# Mutating a minibinder against a LytTR family regulator from Emticicia

The surface covered by the binder was an exposed β-strand edge, together with nearby strands and loops, on a LytTR family transcriptional regulator from Emticicia. It mixed hydrophobic side chains with polar groups and a few positive charges. All structures and effects on binding described here came from computational prediction, not from laboratory measurement.

Target sequence: MNEEKIAIGARMSVDPENIVLLKANQNYTQLYLDNGRMLIVATTLKVLEQRFLTTNSFYRLDRAHMVNLSYMKNYEVNVGKVIMKNHQEISISRRRRNGFDSFLNEHYNPFNKN

Starting binder, 71 residues: MDEELKRAAVRAYRRFIEELAPELPNQTFEFLVDPDDLDPDDVDPGDFDPNIPFTVYVRDNGTLVIIVEQR

The binder's first strand paired with the target's backbone at M38 and I40. Its first helix lay against target N25, Q26 and Y28, while its loops and remaining strands reached target A10, R11 and M12. Each step tested one mutation on the best design so far.

## Step 1: L32S

If L32S was applied to the binder, predicted binding went down sharply. Binder L32, in the first strand, had nestled against target M12, L39 and V41 and hydrogen-bonded to I40 through the backbone. With serine, no reliable bound arrangement emerged. A small polar side chain probably could not fill this hydrophobic site, and leucine stayed.

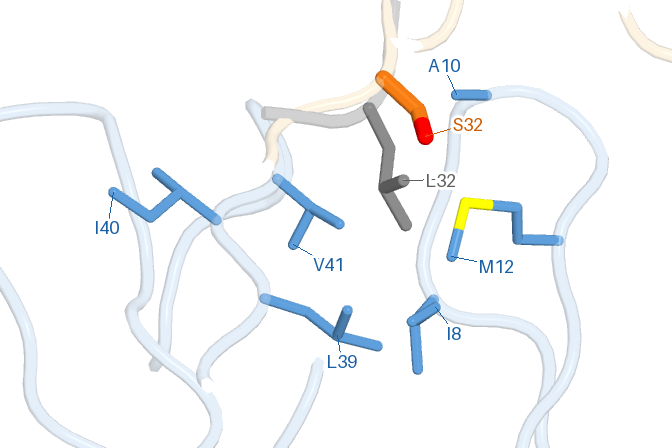
Binder L32S near target M12, L39, I40 and V41, with the old side chain gray, the new one orange and target residues blue. Throughout, dashed lines are the polar contacts of just the one model drawn; the description keeps to bonds found in a majority of the models.

## Step 2: D36R

The thing to know about D36R is that it left the predicted interaction about the same. Binder D36, in a loop, had formed a salt bridge with target R11. Arginine put a like charge there instead, and binder F31 lost contact with target Y28. The bridge seemed dispensable, perhaps because neighbouring binder D34 also paired with R11. The mutation was not kept.

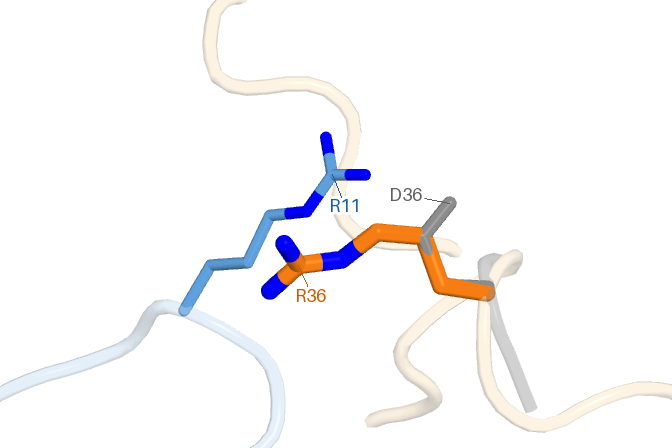
Binder D36R beside target R11.

## Step 3: D34L

The sequence containing D34L was predicted to bind the target far more loosely. Leucine still touched target A10 and R11, as the loop aspartate had, but could not form its salt bridge with R11. Binder P35 and D36 also lost their contacts with that arginine. D34 therefore appeared to anchor the whole loop, and it was retained.

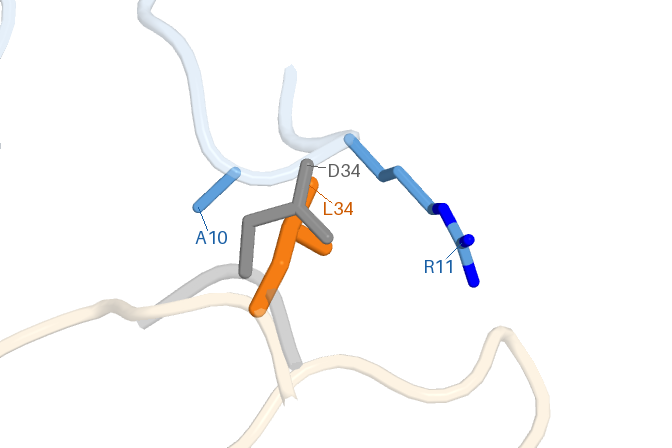
Binder D34L with target A10 and R11.

## Step 4: R59K

Against the best design so far, R59K left predicted binding essentially unchanged. Binder R59, in the second strand, had rested on target M12, and lysine did likewise. Both offer a long aliphatic stem that can lie against methionine. With nothing gained, arginine stayed.

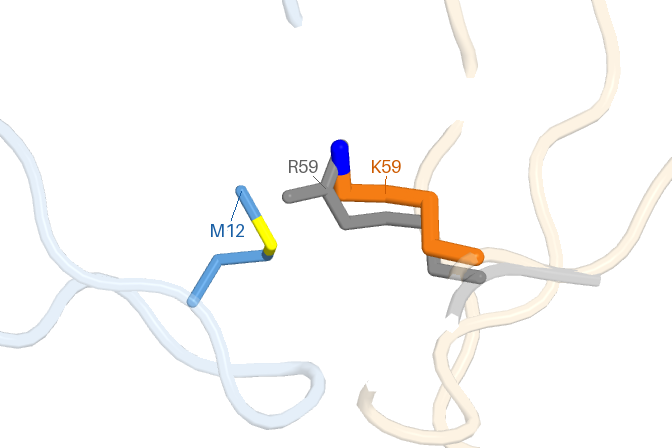
Binder R59K next to target M12.

## Step 5: E19D

If E19D was applied, predicted binding stayed about flat. Binder E19, on the first helix, had hydrogen-bonded to target Q26, whereas the shorter aspartate made no lasting contact. That bond probably contributed little, as is common when water can replace a polar partner. Glutamate remained.

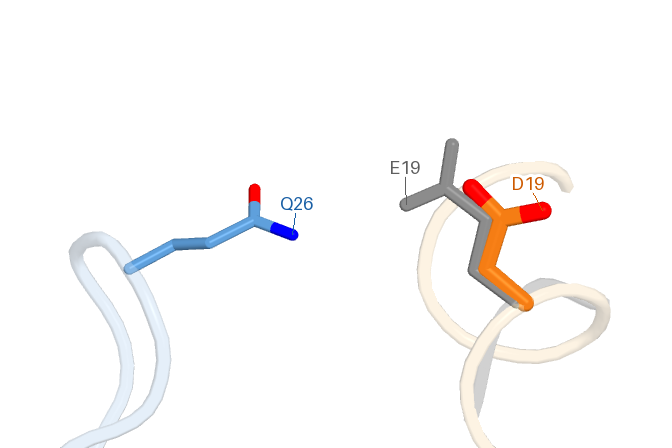
Binder E19D near target Q26.

## Step 6: Q27N

The thing to know about Q27N is that it weakened the modelled interaction. Binder Q27, in the first strand, had hydrogen-bonded to the backbone of target G36 and leaned on M38. Asparagine maintained neither contact. It carries the same amide on a shorter stem, so the likely problem was reach. The mutation was dropped.

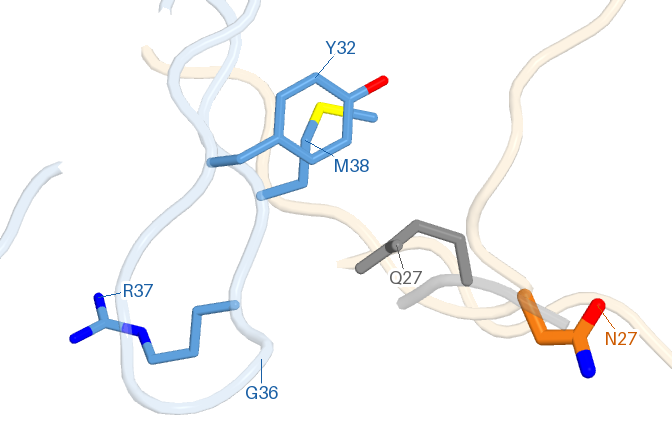
Binder Q27N with target Y32, G36, R37 and M38.

## Step 7: R59N

The sequence containing R59N bound with about the same predicted tightness. Asparagine only grazed target M12, though binder N61 now touched it. Binder E19 and E23 gained hydrogen bonds to target Y28 and N25, respectively, while binder P35 and N61 each lost a contact with target R11. Together with R59K, this suggested a tolerant position. The mutation was not adopted.

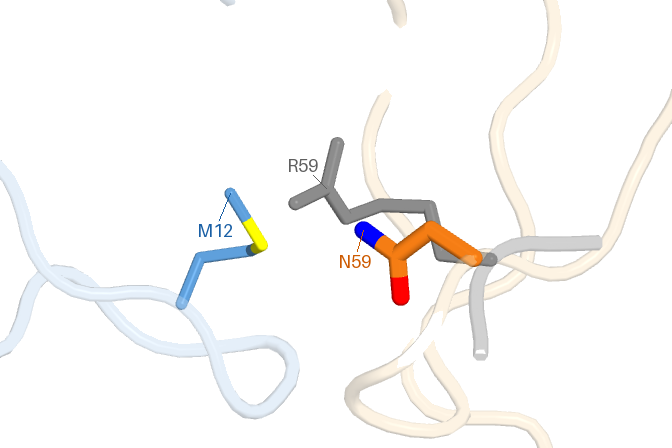
Binder R59N beside target M12.

## Step 8: Q27R

Against the best design so far, Q27R made little difference to predicted binding. Arginine preserved both the hydrogen bond to the target G36 backbone and the contact with M38. Binder E19 also picked up target Y28, and binder E23 reached target N25, without evident benefit. Set beside Q27N, this suggested that length and a hydrogen-bond donor mattered more than charge. Glutamine stayed.

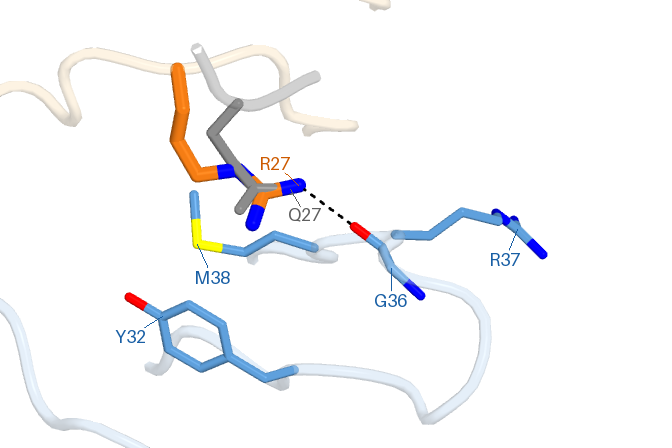
Binder Q27R with target G36, R37 and M38.

## Step 9: L32V

If L32V was applied, computed binding went down. Valine kept the backbone bond with target I40 and touched A10 and M12, but no longer reached L39 or V41. Binder P35 lost target R11, and binder R59 and T63 lost target M12. New contacts from binder E19 and E23 to target Y28 and N25 did not make up the difference. Hydrophobicity apparently needed leucine's reach as well, and valine was discarded.

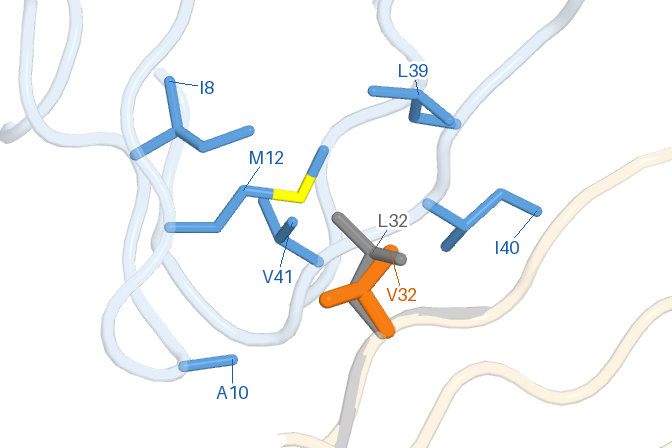
Binder L32V among target A10, M12, L39, I40 and V41.

## Step 10: L24R

The thing to know about L24R is that it weakened the predicted interaction. Binder L24, in a loop, had only brushed target Q30, Y32 and M38. Arginine lay against target Y32 and hydrogen-bonded to it, but binder F29 lost target I40 and binder F31 lost target Y28. The new polar contact seemed to come at the cost of more useful aromatic packing, so leucine remained.

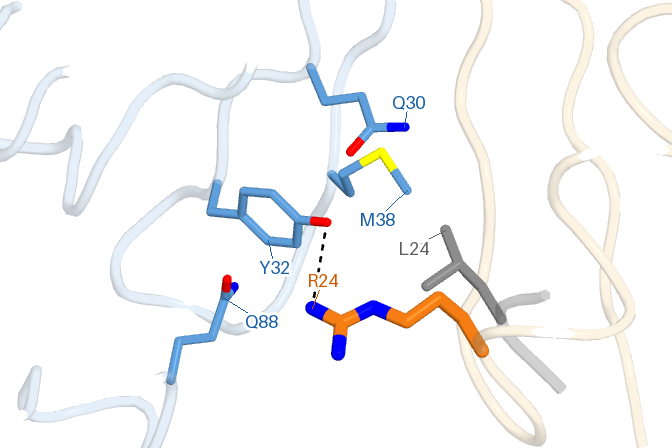
Binder L24R near target Q30, Y32 and M38.

## Step 11: Y13H

The sequence containing Y13H was predicted to bind the target more tightly. Binder Y13, on the first helix, had packed against target Y28. Histidine kept that packing and added a hydrogen bond to the same residue, while binder L24 settled against target M38. The smaller ring, with its polar nitrogens, plausibly suited a tyrosine that offered both an aromatic face and a hydroxyl. This became the best design so far.

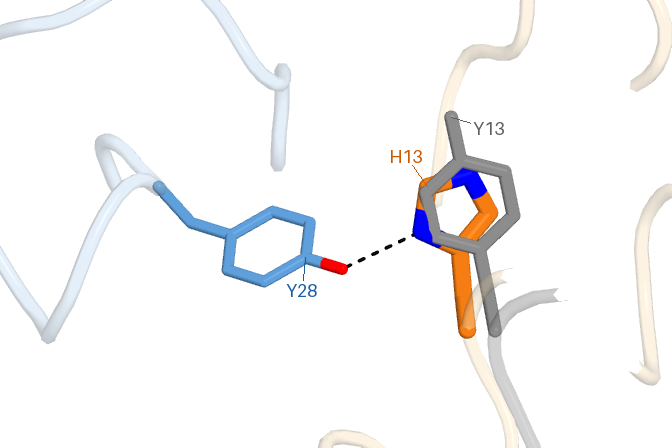
Binder Y13H beside target Y28.

## Step 12: L32P

Against the best design so far, now carrying H13, L32P was predicted to make a much poorer binder. No dependable pose was found to replace leucine's contacts with target M12, L39, I40 and V41. Proline lacks a backbone NH and fits badly within a strand, so it probably disrupted both the pairing with I40 and the hydrophobic packing. It was rejected.

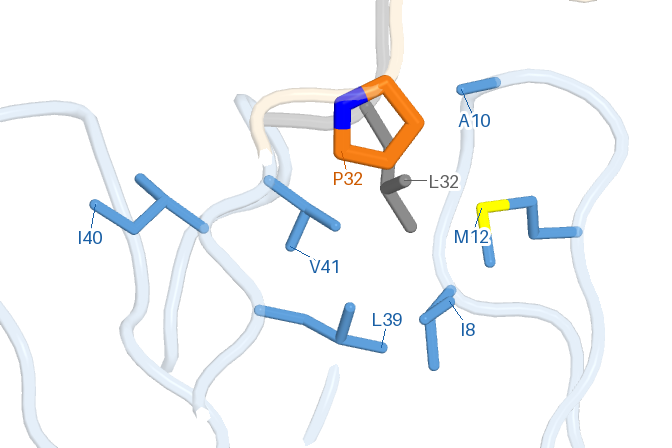
Binder L32P near target M12, L39, I40 and V41.

## Step 13: N61S

If N61S was applied, predicted binding stayed roughly level. Binder N61, in a loop, had hydrogen-bonded to target R11 through both its backbone and its side chain. Serine kept only the bond from its own backbone, and binder T63 shifted its packing from target M12 to A10. The side-chain amide thus seemed to add little. The mutation was not carried forward.

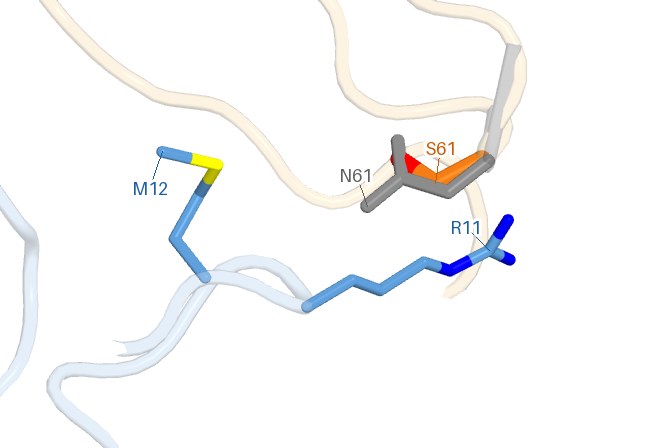
Binder N61S with target R11 and M12.

## Step 14: F29P

The thing to know about F29P is that it greatly weakened the modelled interaction. Proline still touched target M38 and I40, as phenylalanine had, but binder Q27 lost its hydrogen bond to the target G36 backbone. Proline may have distorted the binder's pairing strand, and it offered much less hydrophobic surface. This step could not separate those effects. Phenylalanine stayed.

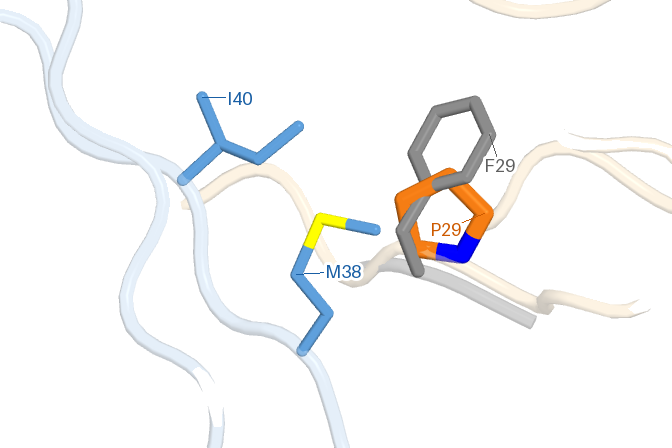
Binder F29P against target M38 and I40.

## Step 15: E30D

The sequence containing E30D showed about the same predicted affinity. Binder E30, in the first strand, had formed a salt bridge with target R37, backbone bonds with M38 and I40, and a contact with L39. Aspartate retained them all, so a shorter acid appeared adequate in this design. It brought no gain and was not kept.

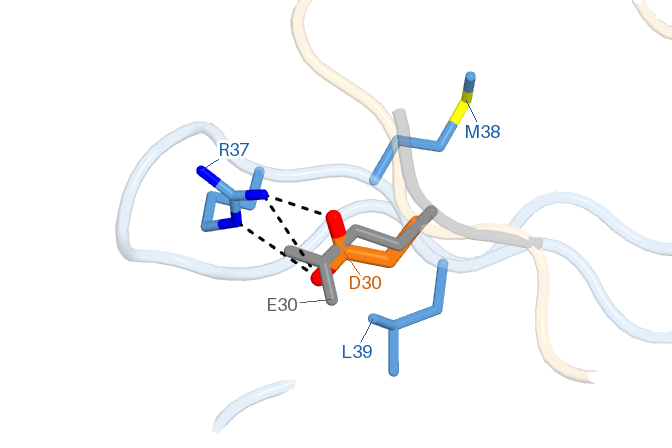
Binder E30D with target R37, M38 and L39.

## Step 16: F16V

Against the best design so far, F16V was predicted to make a poorer binder. Binder F16, on the first helix, had spanned target N25, Q26, Y28 and I40, while valine reached only Y28. The hydrogen bonds from binder H13 to target Y28 and from binder E19 to target Q26 also disappeared. The large ring probably seated the helix for its neighbours, and it was retained.

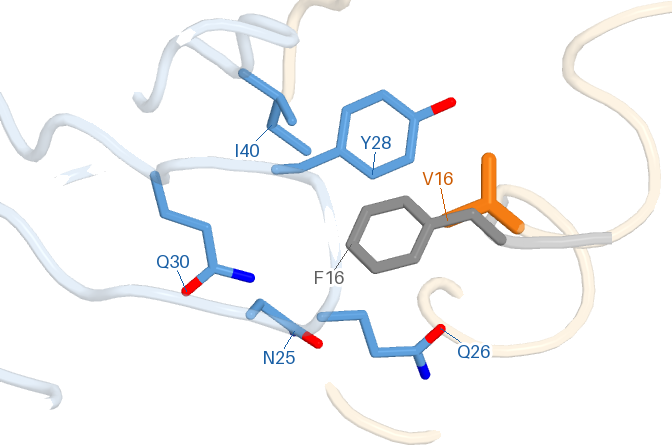
Binder F16V near target N25, Q26, Y28 and I40.

## Step 17: A12R

If A12R was applied, predicted binding went up. Binder position 12, on the first helix, made only marginal contact with target Y28 as either alanine or arginine, so the contacts did not explain the gain. An effect on the helix itself or on overall charge was possible but unproven. The mutation joined Y13H in the best design so far.

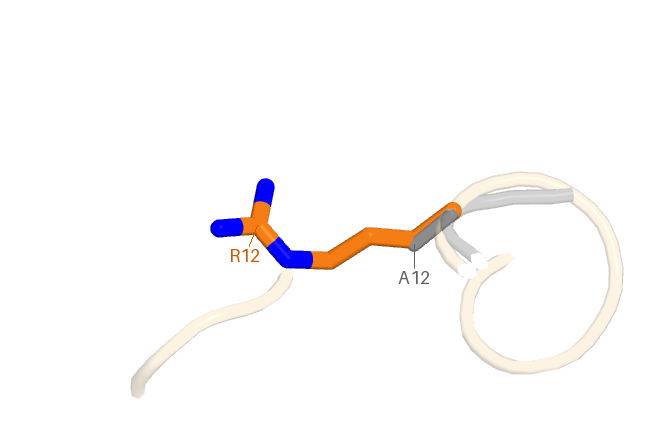
Binder A12R, with no target residue close enough to be drawn.

## Step 18: E30D

The thing to know about E30D, applied to the binder carrying A12R/Y13H, is that it weakened the predicted interaction. Aspartate again kept the salt bridge with target R37, the backbone bonds with M38 and I40, and the contact with L39. Nothing in those contacts accounted for the difference from step 15. The mutation's effect may have depended on the surrounding sequence, and glutamate stayed.

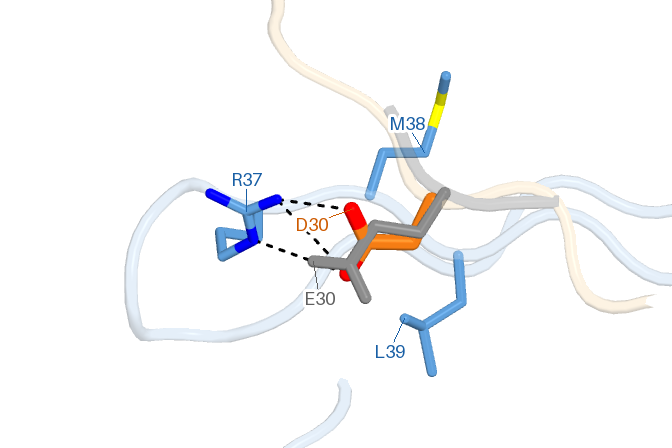
Binder E30D in the A12R/Y13H design, with target R37, M38 and L39.

## The resulting design

The best design overall carried A12R/Y13H. It was predicted to bind far better than the starting binder, with a confidently modelled interface.

Final sequence: MDEELKRAAVRRHRRFIEELAPELPNQTFEFLVDPDDLDPDDVDPGDFDPNIPFTVYVRDNGTLVIIVEQR

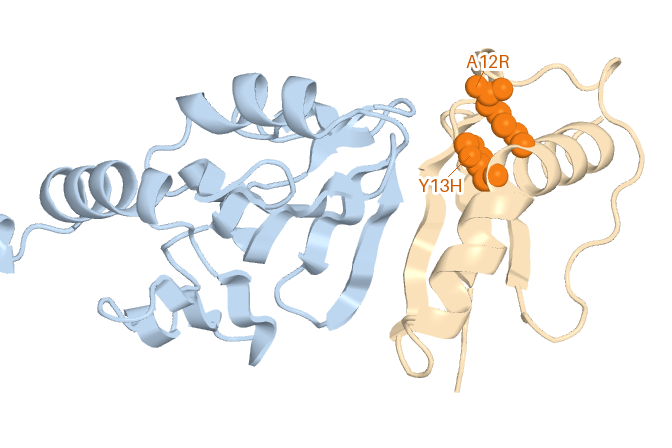
The whole final complex, with the target pale blue, the binder pale orange and the mutated side chains at binder positions 12 and 13 as orange spheres.

## What this target wants from a binder

The predictions favored an intact binder strand paired with target M38 and I40. Along it, position 32 did best with leucine reaching target M12, L39 and V41, and position 29 with phenylalanine over M38 and I40. Position 27 called for a long hydrogen-bond donor, glutamine or arginine, toward the target G36 backbone. At position 30, facing target R37, glutamate was the safer acid.

On the binder's helix, the predictions favored a large aromatic at 16, histidine at 13 against target Y28, and, for unclear reasons, arginine at 12. In the loop facing target R11, aspartate at 34 was the charge to keep. Binder positions 19, 36, 59 and 61 tolerated the substitutions tried.

The changes to avoid, by these predictions, were proline in the pairing strand, smaller side chains at 16, 27 or 32, loss of the acid at 34, and arginine at 24, where a new hydrogen bond came with lost hydrophobic packing.